# Fitting an antibody Fv to an Xre family regulator

How do you cover a patch of leucine, isoleucine and phenylalanine side chains while satisfying the amides, charges and exposed backbone around it? That is the problem posed by this site on an Xre family transcriptional regulator from Lactococcus lactis subsp. cremoris, where the surface combines helices, loops and the start of the chain.

Target sequence: MAEDSLKDFQTLGDNELMEIKGGDLSTNIRNERLAIGLTQNQLAEQLQFSKQAVYNWEKGKCEPNIETLKALATFFNISVNKLIR

Starting Fv: VH: QVQLVESGGGVVRPGRSLRLSCAASGFPVGADIMNWVRQAPGKGLEWVAYIKNRTNEKYYRDSVKGRFTISRDDSKNTLYLQMNSLRTEDTAVYYCAREIIKLVSLPVLYTYMDVWGLGTTVTVSS VL: DIVMTQSPLSLSVTPGEPASISCRSSQSLLDSNGLNLLDWYLQKPGHSPQLLIYLASNRYSGVPDRFSGSGSGTEYTLKISRVEAEDVGVYYCMQHSQTSYTFGQGTKLEIK

Computed backbone of the complex, before any changes:
Amino acid sequence: MAEDSLKDFQTLGDNELMEIKGGDLSTNIRNERLAIGLTQNQLAEQLQFSKQAVYNWEKGKCEPNIETLKALATFFNISVNKLIR
Amino acid sequence: QVQLVESGGGVVRPGRSLRLSCAASGFPVGADIMNWVRQAPGKGLEWVAYIKNRTNEKYYRDSVKGRFTISRDDSKNTLYLQMNSLRTEDTAVYYCAREIIKLVSLPVLYTYMDVWGLGTTVTVSS
Amino acid sequence: DIVMTQSPLSLSVTPGEPASISCRSSQSLLDSNGLNLLDWYLQKPGHSPQLLIYLASNRYSGVPDRFSGSGSGTEYTLKISRVEAEDVGVYYCMQHSQTSYTFGQGTKLEIK
């Protein structure tokens, strides 16, 4: 697919990411995955994440780093801002 | 196992319409980019359209814009190509193809058409 | 649209001998990350296309290592180190660096 069709939106700074409410991000990741119909295992396999990492992100036990957030946002075909709110 | 099965081809006169269907199994049709690719008898491959994952963003080759509409029904896990105002040059085998989205290295993703259907034949003749 | 030009359009190869197919694009296929958005497909007689090479040089799962891809920018090459009977078919390069995808004309590979 063309780069413009997979483009990342404007990059957020690390400070903005540190201010994300954990519940919003974990819920948004889960909701976006469910909207496309993938299981946690399928998402993990397709993007080469560990199954435990996806589980932990959706439970709010840890947060993806900025590079992982960019990849997730691109995969879900949404902006990083919409993913983190 | 991932599979795509096209249907809806047939023989029609110019100016008529057909709707092609592509039933997906083994993956959600909205998770990846979905393509229609055609091949006229004795000719090469020609990309027709794709619809982006998750959204209704759609892209078409110039020669079919305004006549063809790609769409997806997530509840039926099915991709469609509505073909209006058909012309003889639209005669081809139409393939449905999944353009899967994969990680190269964070944050970079890449796509390729890894799964193709067997095709459905559309013949437009007087 | 980016024009993709393959050469040769047809080639006939003795089994065990090498084959080489070139693909030239009218514009660079490099993206901002340095990736070459060029893939190779094989369509065997009577079959749907199948992926061989992605990102110019990566073999897709299950593709024998006698297939290799190279090139960058506007010039790309697919090589088969020793052609086998099962390699017969039409080879296509495809660019997806623009929102409108384009295939090369195809290269028909036959056994002598």

All structures and binding effects here are computed predictions, not measurements. Numbering runs sequentially along each chain, without an antibody scheme. Binder residues carry VH or VL, and unprefixed residues are the target's. Each mutant is built on the baseline, meaning the best design so far.

## Tyrosine in place of VH Ile100

VH Ile100, in CDR-H3, rests against the target's Gln46. Introduced into the starting design, tyrosine produces a predicted gain in binding and joins the baseline.

The ring also lies against Gln46, perhaps offering its amide a broader surface. VH Leu103 picks up packing with Gln48, while VH Lys52 and VL Tyr101 lose theirs with Met1.

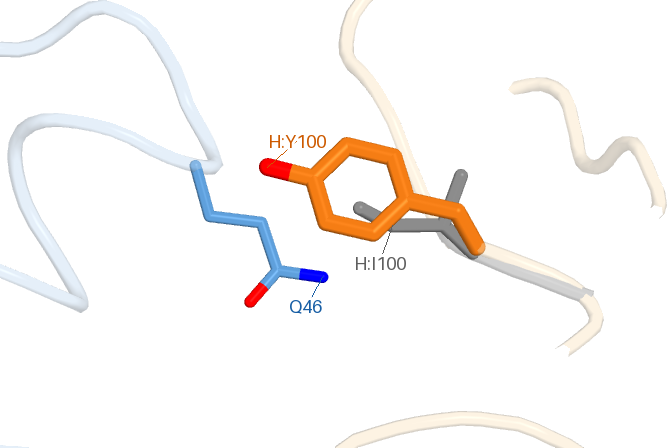
Tyrosine (orange) in place of VH Ile100 (gray), beside the target's Gln46 (blue). Each close-up shows one of several predicted models, with close polar atoms joined by dashes; the description keeps to bonds found in a majority of the models.

## Histidine in place of VH Asp32

VH Asp32, in CDR-H1, hydrogen-bonds to Gln46. The modeled complex suggests that histidine here greatly loosens binding, so aspartate stays.

Histidine only grazes Gln46, and VH Arg54 ends up near the similarly charged Lys82. A short carboxylate probably meets the glutamine amide better than a bulky ring can.

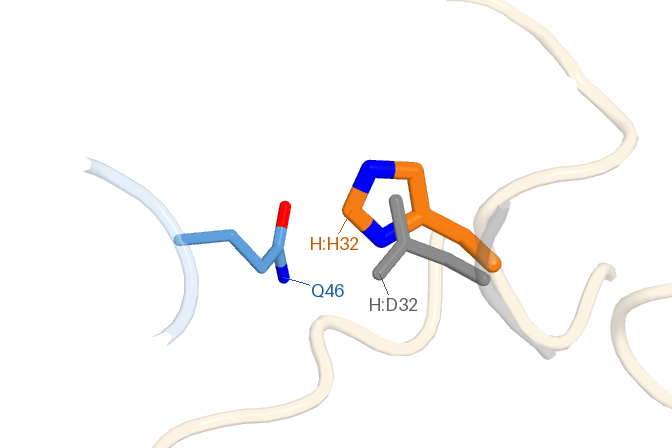
Histidine in place of VH Asp32, with Gln46.

## Histidine, threonine and leucine in place of VH Arg54, Tyr100 and Ile101

VH Arg54, in CDR-H2, forms a salt bridge with the target's Glu32 and lies against Ile36 and Phe76. VH Tyr100 touches Gln46, while VH Ile101 contacts Phe75 and hydrogen-bonds to Gln46 through its own backbone. Adding these swaps should make binding much weaker, and none is kept.

Histidine reduces the salt bridge to a hydrogen bond, threonine bonds to Gln46, and leucine keeps Phe75 but loses the backbone bond. Losing that bond or the tyrosine ring may matter, though the effects cannot be separated.

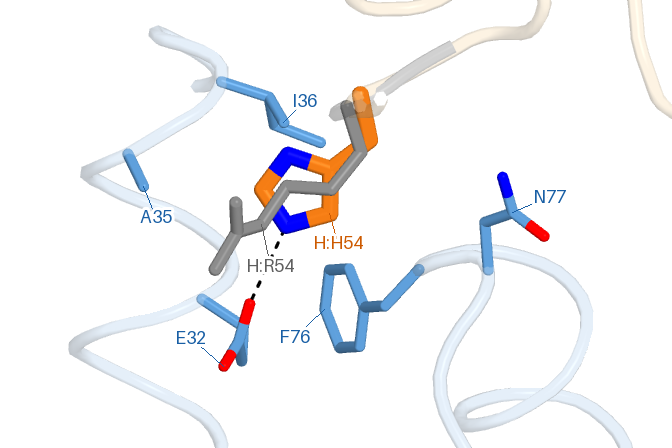
Histidine in place of VH Arg54, near the target's Glu32, Ile36 and Phe76.

## Tyrosine and lysine in place of VH Leu106 and Pro107

Both original CDR-H3 residues lean on Glu67, and the proline also meets Lys70. Introduced into the baseline, the pair produces a large predicted loss in binding and is dropped.

The mutant has no reliable modeled placement, so its contacts are unknown. Removing proline may let the loop lose a useful shape.

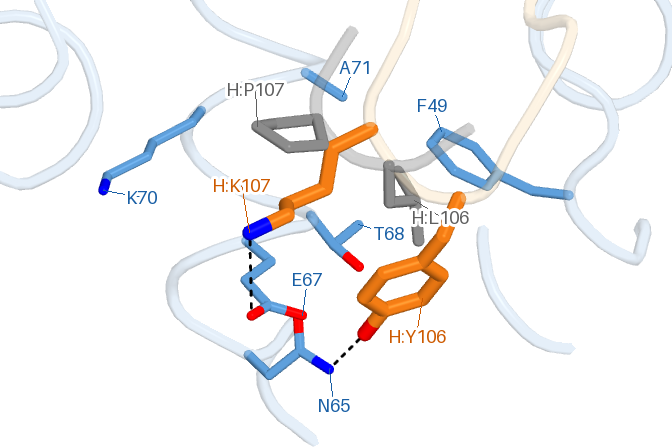
Tyrosine and lysine in place of VH Leu106 and Pro107, near the target's Glu67 and Lys70.

## Arginine in place of VH Lys102, asparagine and aspartate in place of VL Asp31 and Asn33

VH Lys102 skims Gln46 and Gln48. In CDR-L1, VL Asp31 presses against the likewise negative Glu3, which VL Asn33 just brushes. The modeled complex suggests that these swaps tighten binding, and all three carry forward.

Asparagine keeps the Glu3 contact without the repulsion, a plausible but unisolated source of the gain. Arginine remains peripheral, the new aspartate just reaches Lys7, and VH Thr111 regains a hydrogen bond to the Met1 backbone.

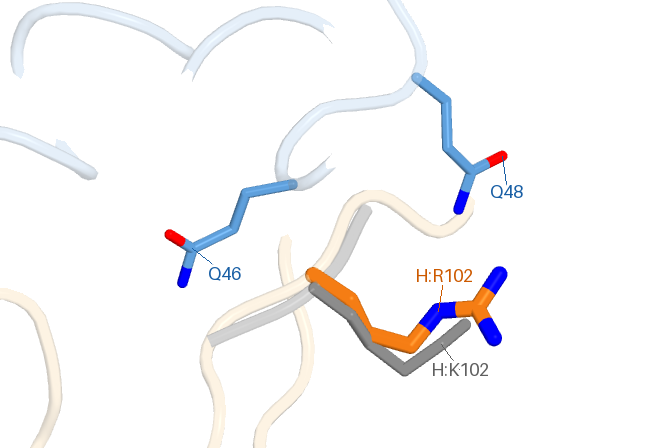
Arginine in place of VH Lys102, with Gln46 and Gln48.

## Glutamate and asparagine in place of VH Arg102 and Pro107

VH Arg102 lightly touches Gln46 and Gln48, while VH Pro107 sits against Glu67 and Lys70. Adding this pair should make binding far weaker, so the baseline stands.

No dependable complex emerges. Both mutants lacking the proline fare badly, which fits a role in shaping the loop, although the charge reversal could also be responsible here.

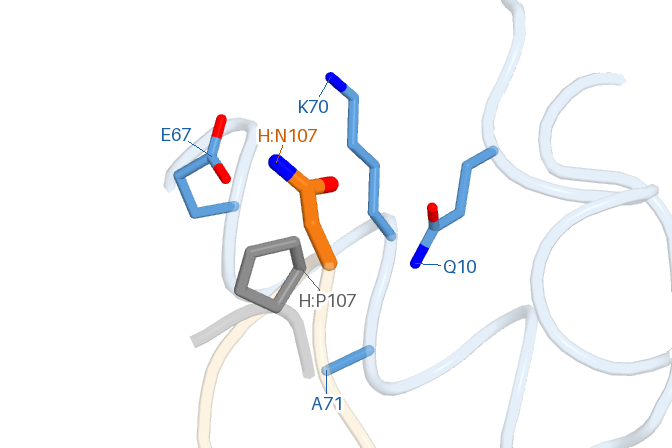
Asparagine in place of VH Pro107, overlaid on the baseline pose near Gln10, Glu67 and Lys70.

## Glutamate and leucine in place of VH Asp32 and Tyr100

Both original residues engage Gln46, aspartate by hydrogen bonding and tyrosine by packing. Introduced into the baseline, these swaps produce a computed loss in binding and are discarded.

Glutamate preserves the hydrogen bond, but leucine scarcely reaches Gln46. Lost ring packing is a reasonable suspect, even though VH Arg102 now engages Gln46 more closely. The longer acid may also carry a cost.

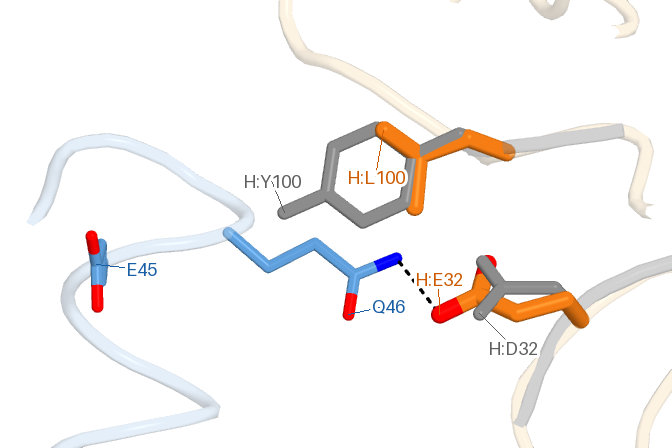
Glutamate and leucine in place of VH Asp32 and Tyr100, with the target's Glu45 and Gln46.

## Asparagine and leucine in place of VH Tyr100 and Ile101, arginine in place of VL Gln98

The VH pair holds Gln46, with the isoleucine also touching Phe75, while VL Gln98 in CDR-L3 brushes Ala2. Modeling suggests that this combination sharply loosens binding, and it is not kept.

The docking is too uncertain to read contacts from. As in the earlier mutant altering both VH positions, disturbed packing around Gln46 and Phe75 is one possibility.

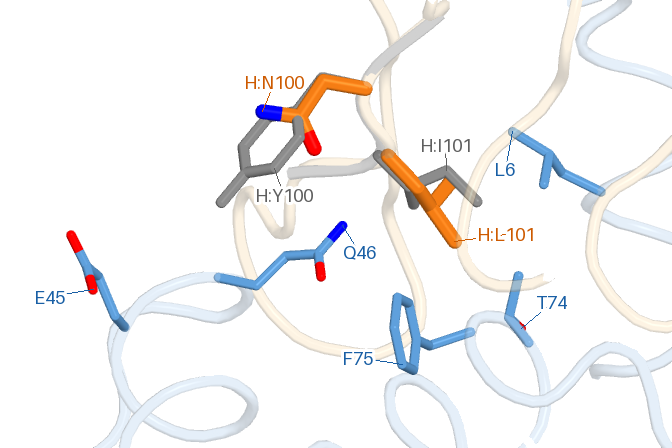
Asparagine and leucine in place of VH Tyr100 and Ile101, overlaid on the baseline pose near the target's Gln46 and Phe75.

## Asparagine and serine in place of VH Arg54 and Thr55

VH Arg54 pairs with the target's Glu32 and contacts Ile36, Phe76 and Asn77. VH Thr55 touches and hydrogen-bonds to Asn77. Adding these swaps should make binding tighter, and both enter the baseline.

Asparagine gives up the salt bridge, keeps Ile36 and hydrogen-bonds to the Phe76 backbone. Serine hardly meets Asn77, but VH Lys52 now packs there. Smaller side chains may seat CDR-H2 more comfortably, though neither swap can be credited alone.

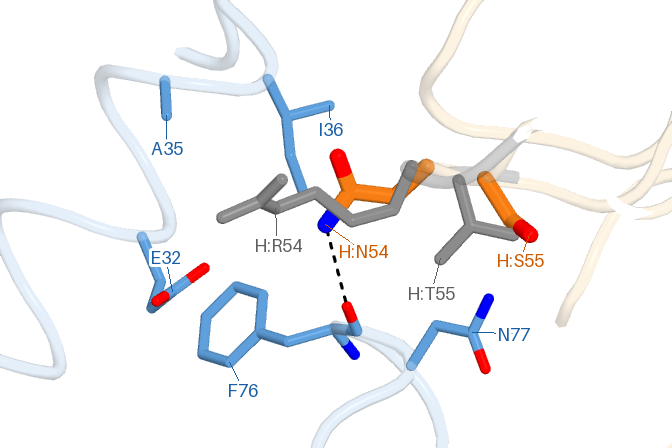
Asparagine and serine in place of VH Arg54 and Thr55, with the target's Glu32, Ile36, Phe76 and Asn77.

## Histidine in place of VH Pro28

VH Pro28, in CDR-H1, nestles against Ile36, Gly37 and Leu38. Introduced into the baseline, histidine produces a large predicted loss in binding, so proline stays.

Histidine hydrogen-bonds to the Ile36 backbone but leaves Leu38. Farther away, VH Lys52 loses Ser5 and VH Glu99 loses its bond to Met1. Compact proline probably fits this turn without shifting the rest of the interface.

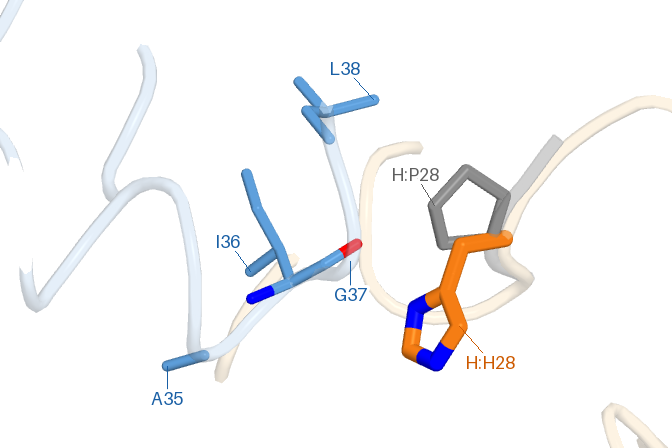
Histidine in place of VH Pro28, with Ile36, Gly37 and Leu38.

## Tryptophan in place of VL His96

VL His96, in CDR-L3, hydrogen-bonds to the Met1 backbone and pairs backbone to backbone with Ala2. The modeled complex suggests that tryptophan greatly loosens binding, and it is rejected.

Both bonds give way to glancing contact, and VH Lys52 loses its hold on Ser5. The indole is probably too large to fit around the start of the target chain.

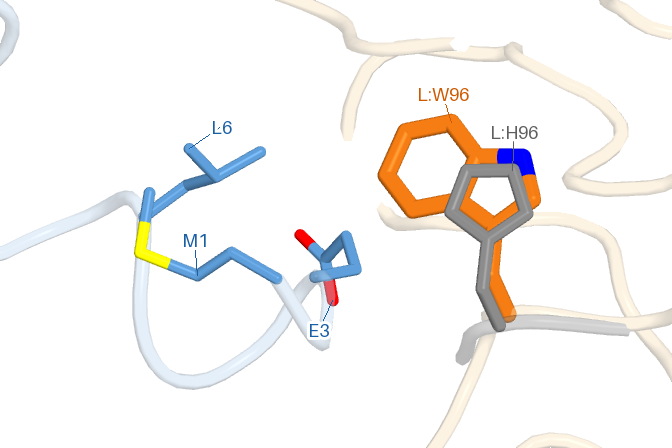
Tryptophan in place of VL His96, with Met1, Glu3 and Leu6.

## Serine in place of VL Asp33

In the current baseline, VL Asp33 forms a salt bridge with Lys7, despite lying near the negative Glu3. Adding serine should make binding much weaker, so aspartate remains.

Serine finds no stable partner, and the Fv docks differently. The salt bridge may therefore help set the binding orientation.

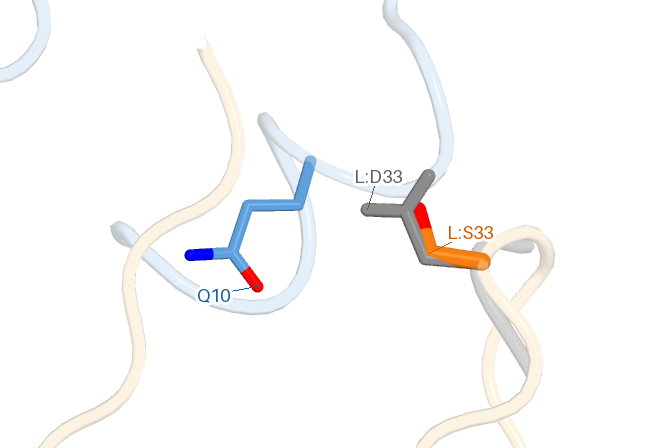
Serine in place of VL Asp33, with the baseline binder overlaid on the mutant's pose and Gln10 shown.

## Glutamate in place of VH Asp32, valine and asparagine in place of VL Leu29 and Asp33

VH Asp32 bonds to Gln46, VL Asp33 pairs with Lys7, and VL Leu29 has no consistent target contact. Introduced into the baseline, these swaps produce a large computed loss in binding and are dropped.

The Fv again sits differently: glutamate bonds to Asn65, asparagine grazes Gln48, and valine has no steady partner. Losing the Lys7 pairing is a likely contributor, given the serine result.

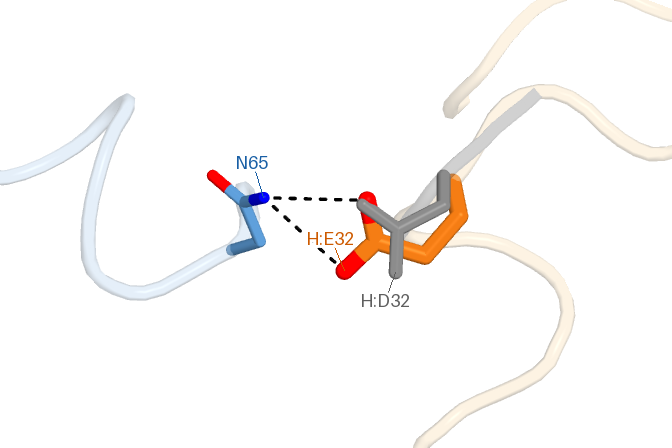
Glutamate in place of VH Asp32, near Asn65, with the baseline binder overlaid on the mutant's pose.

## Serine, phenylalanine and histidine in place of VH Asn53, Ile101 and Leu103

VH Asn53 hydrogen-bonds to Asn77 and the Phe75 backbone. VH Ile101 engages Gln46 and Phe75, and VH Leu103 lies along Leu47 and Gln48. Modeling suggests that this mutant binds far more loosely, leaving the baseline unchanged.

No trustworthy arrangement is available to explain the result. Rings replacing two aliphatic side chains might crowd the hydrophobic patch.

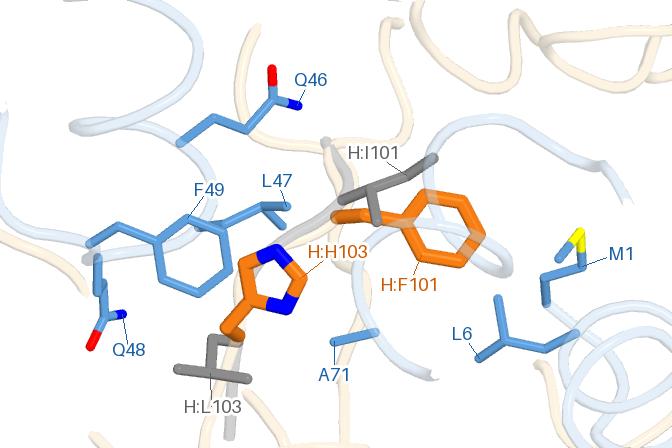
Phenylalanine and histidine in place of VH Ile101 and Leu103, overlaid on the baseline pose near the target's Gln46, Leu47 and Gln48.

## Valine in place of VH Thr111

VH Thr111, in CDR-H3, hydrogen-bonds to the Met1 backbone. Adding valine should make binding weaker, so threonine stays.

Valine makes no lasting contact, and VH Ile33 and VH Lys52 lose some packing. Since valine and threonine are similar in shape, the missing hydroxyl is the likely cause.

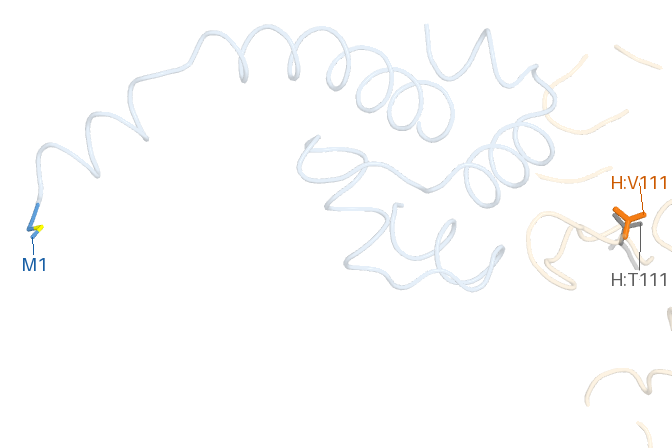
Valine in place of VH Thr111, with Met1.

## What this target wants

The best design carries VH Asn54, Ser55, Tyr100 and Arg102 with VL Asn31 and Asp33. It is predicted to bind far better than the starting Fv, through a confidently modeled interface.

Its sequence: VH: QVQLVESGGGVVRPGRSLRLSCAASGFPVGADIMNWVRQAPGKGLEWVAYIKNNSNEKYYRDSVKGRFTISRDDSKNTLYLQMNSLRTEDTAVYYCAREYIRLVSLPVLYTYMDVWGLGTTVTVSS VL: DIVMTQSPLSLSVTPGEPASISCRSSQSLLNSDGLNLLDWYLQKPGHSPQLLIYLASNRYSGVPDRFSGSGSGTEYTLKISRVEAEDVGVYYCMQHSQTSYTFGQGTKLEIK

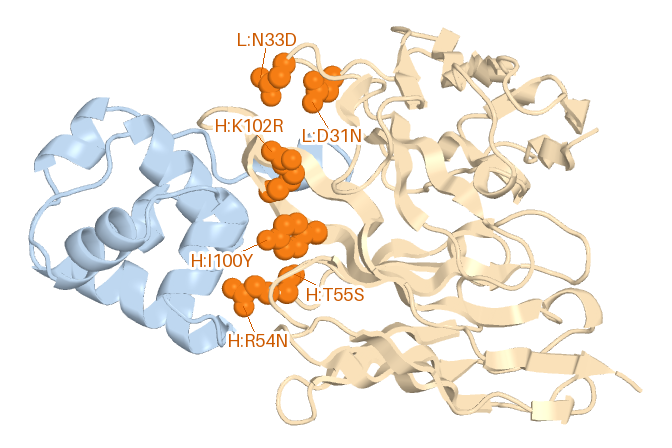
The whole complex, with the target pale blue, the binder pale orange and side chains changed from the start as orange spheres.

Around Gln46, the predictions favor a short acid at VH 32 and tyrosine at VH 100. Aliphatic VH Ile101, Leu103 and Leu109 cover the target's Leu47 and Phe75, although none is tested alone. Proline is favored at VH 28 and, less directly, at VH 107. Small polar residues at VH 53 to 55 suit the stretch from Phe75 to Asn77.

At the start of the target chain, the models prefer modestly sized hydrogen-bonding groups, namely VL His96 and VH Thr111. They also favor an acid at VL 33 for Lys7 and, probably, a neutral amide at VL 31 beside Glu3. They argue against adding bulk at snug sites, removing these polar partners, or replacing the interface prolines.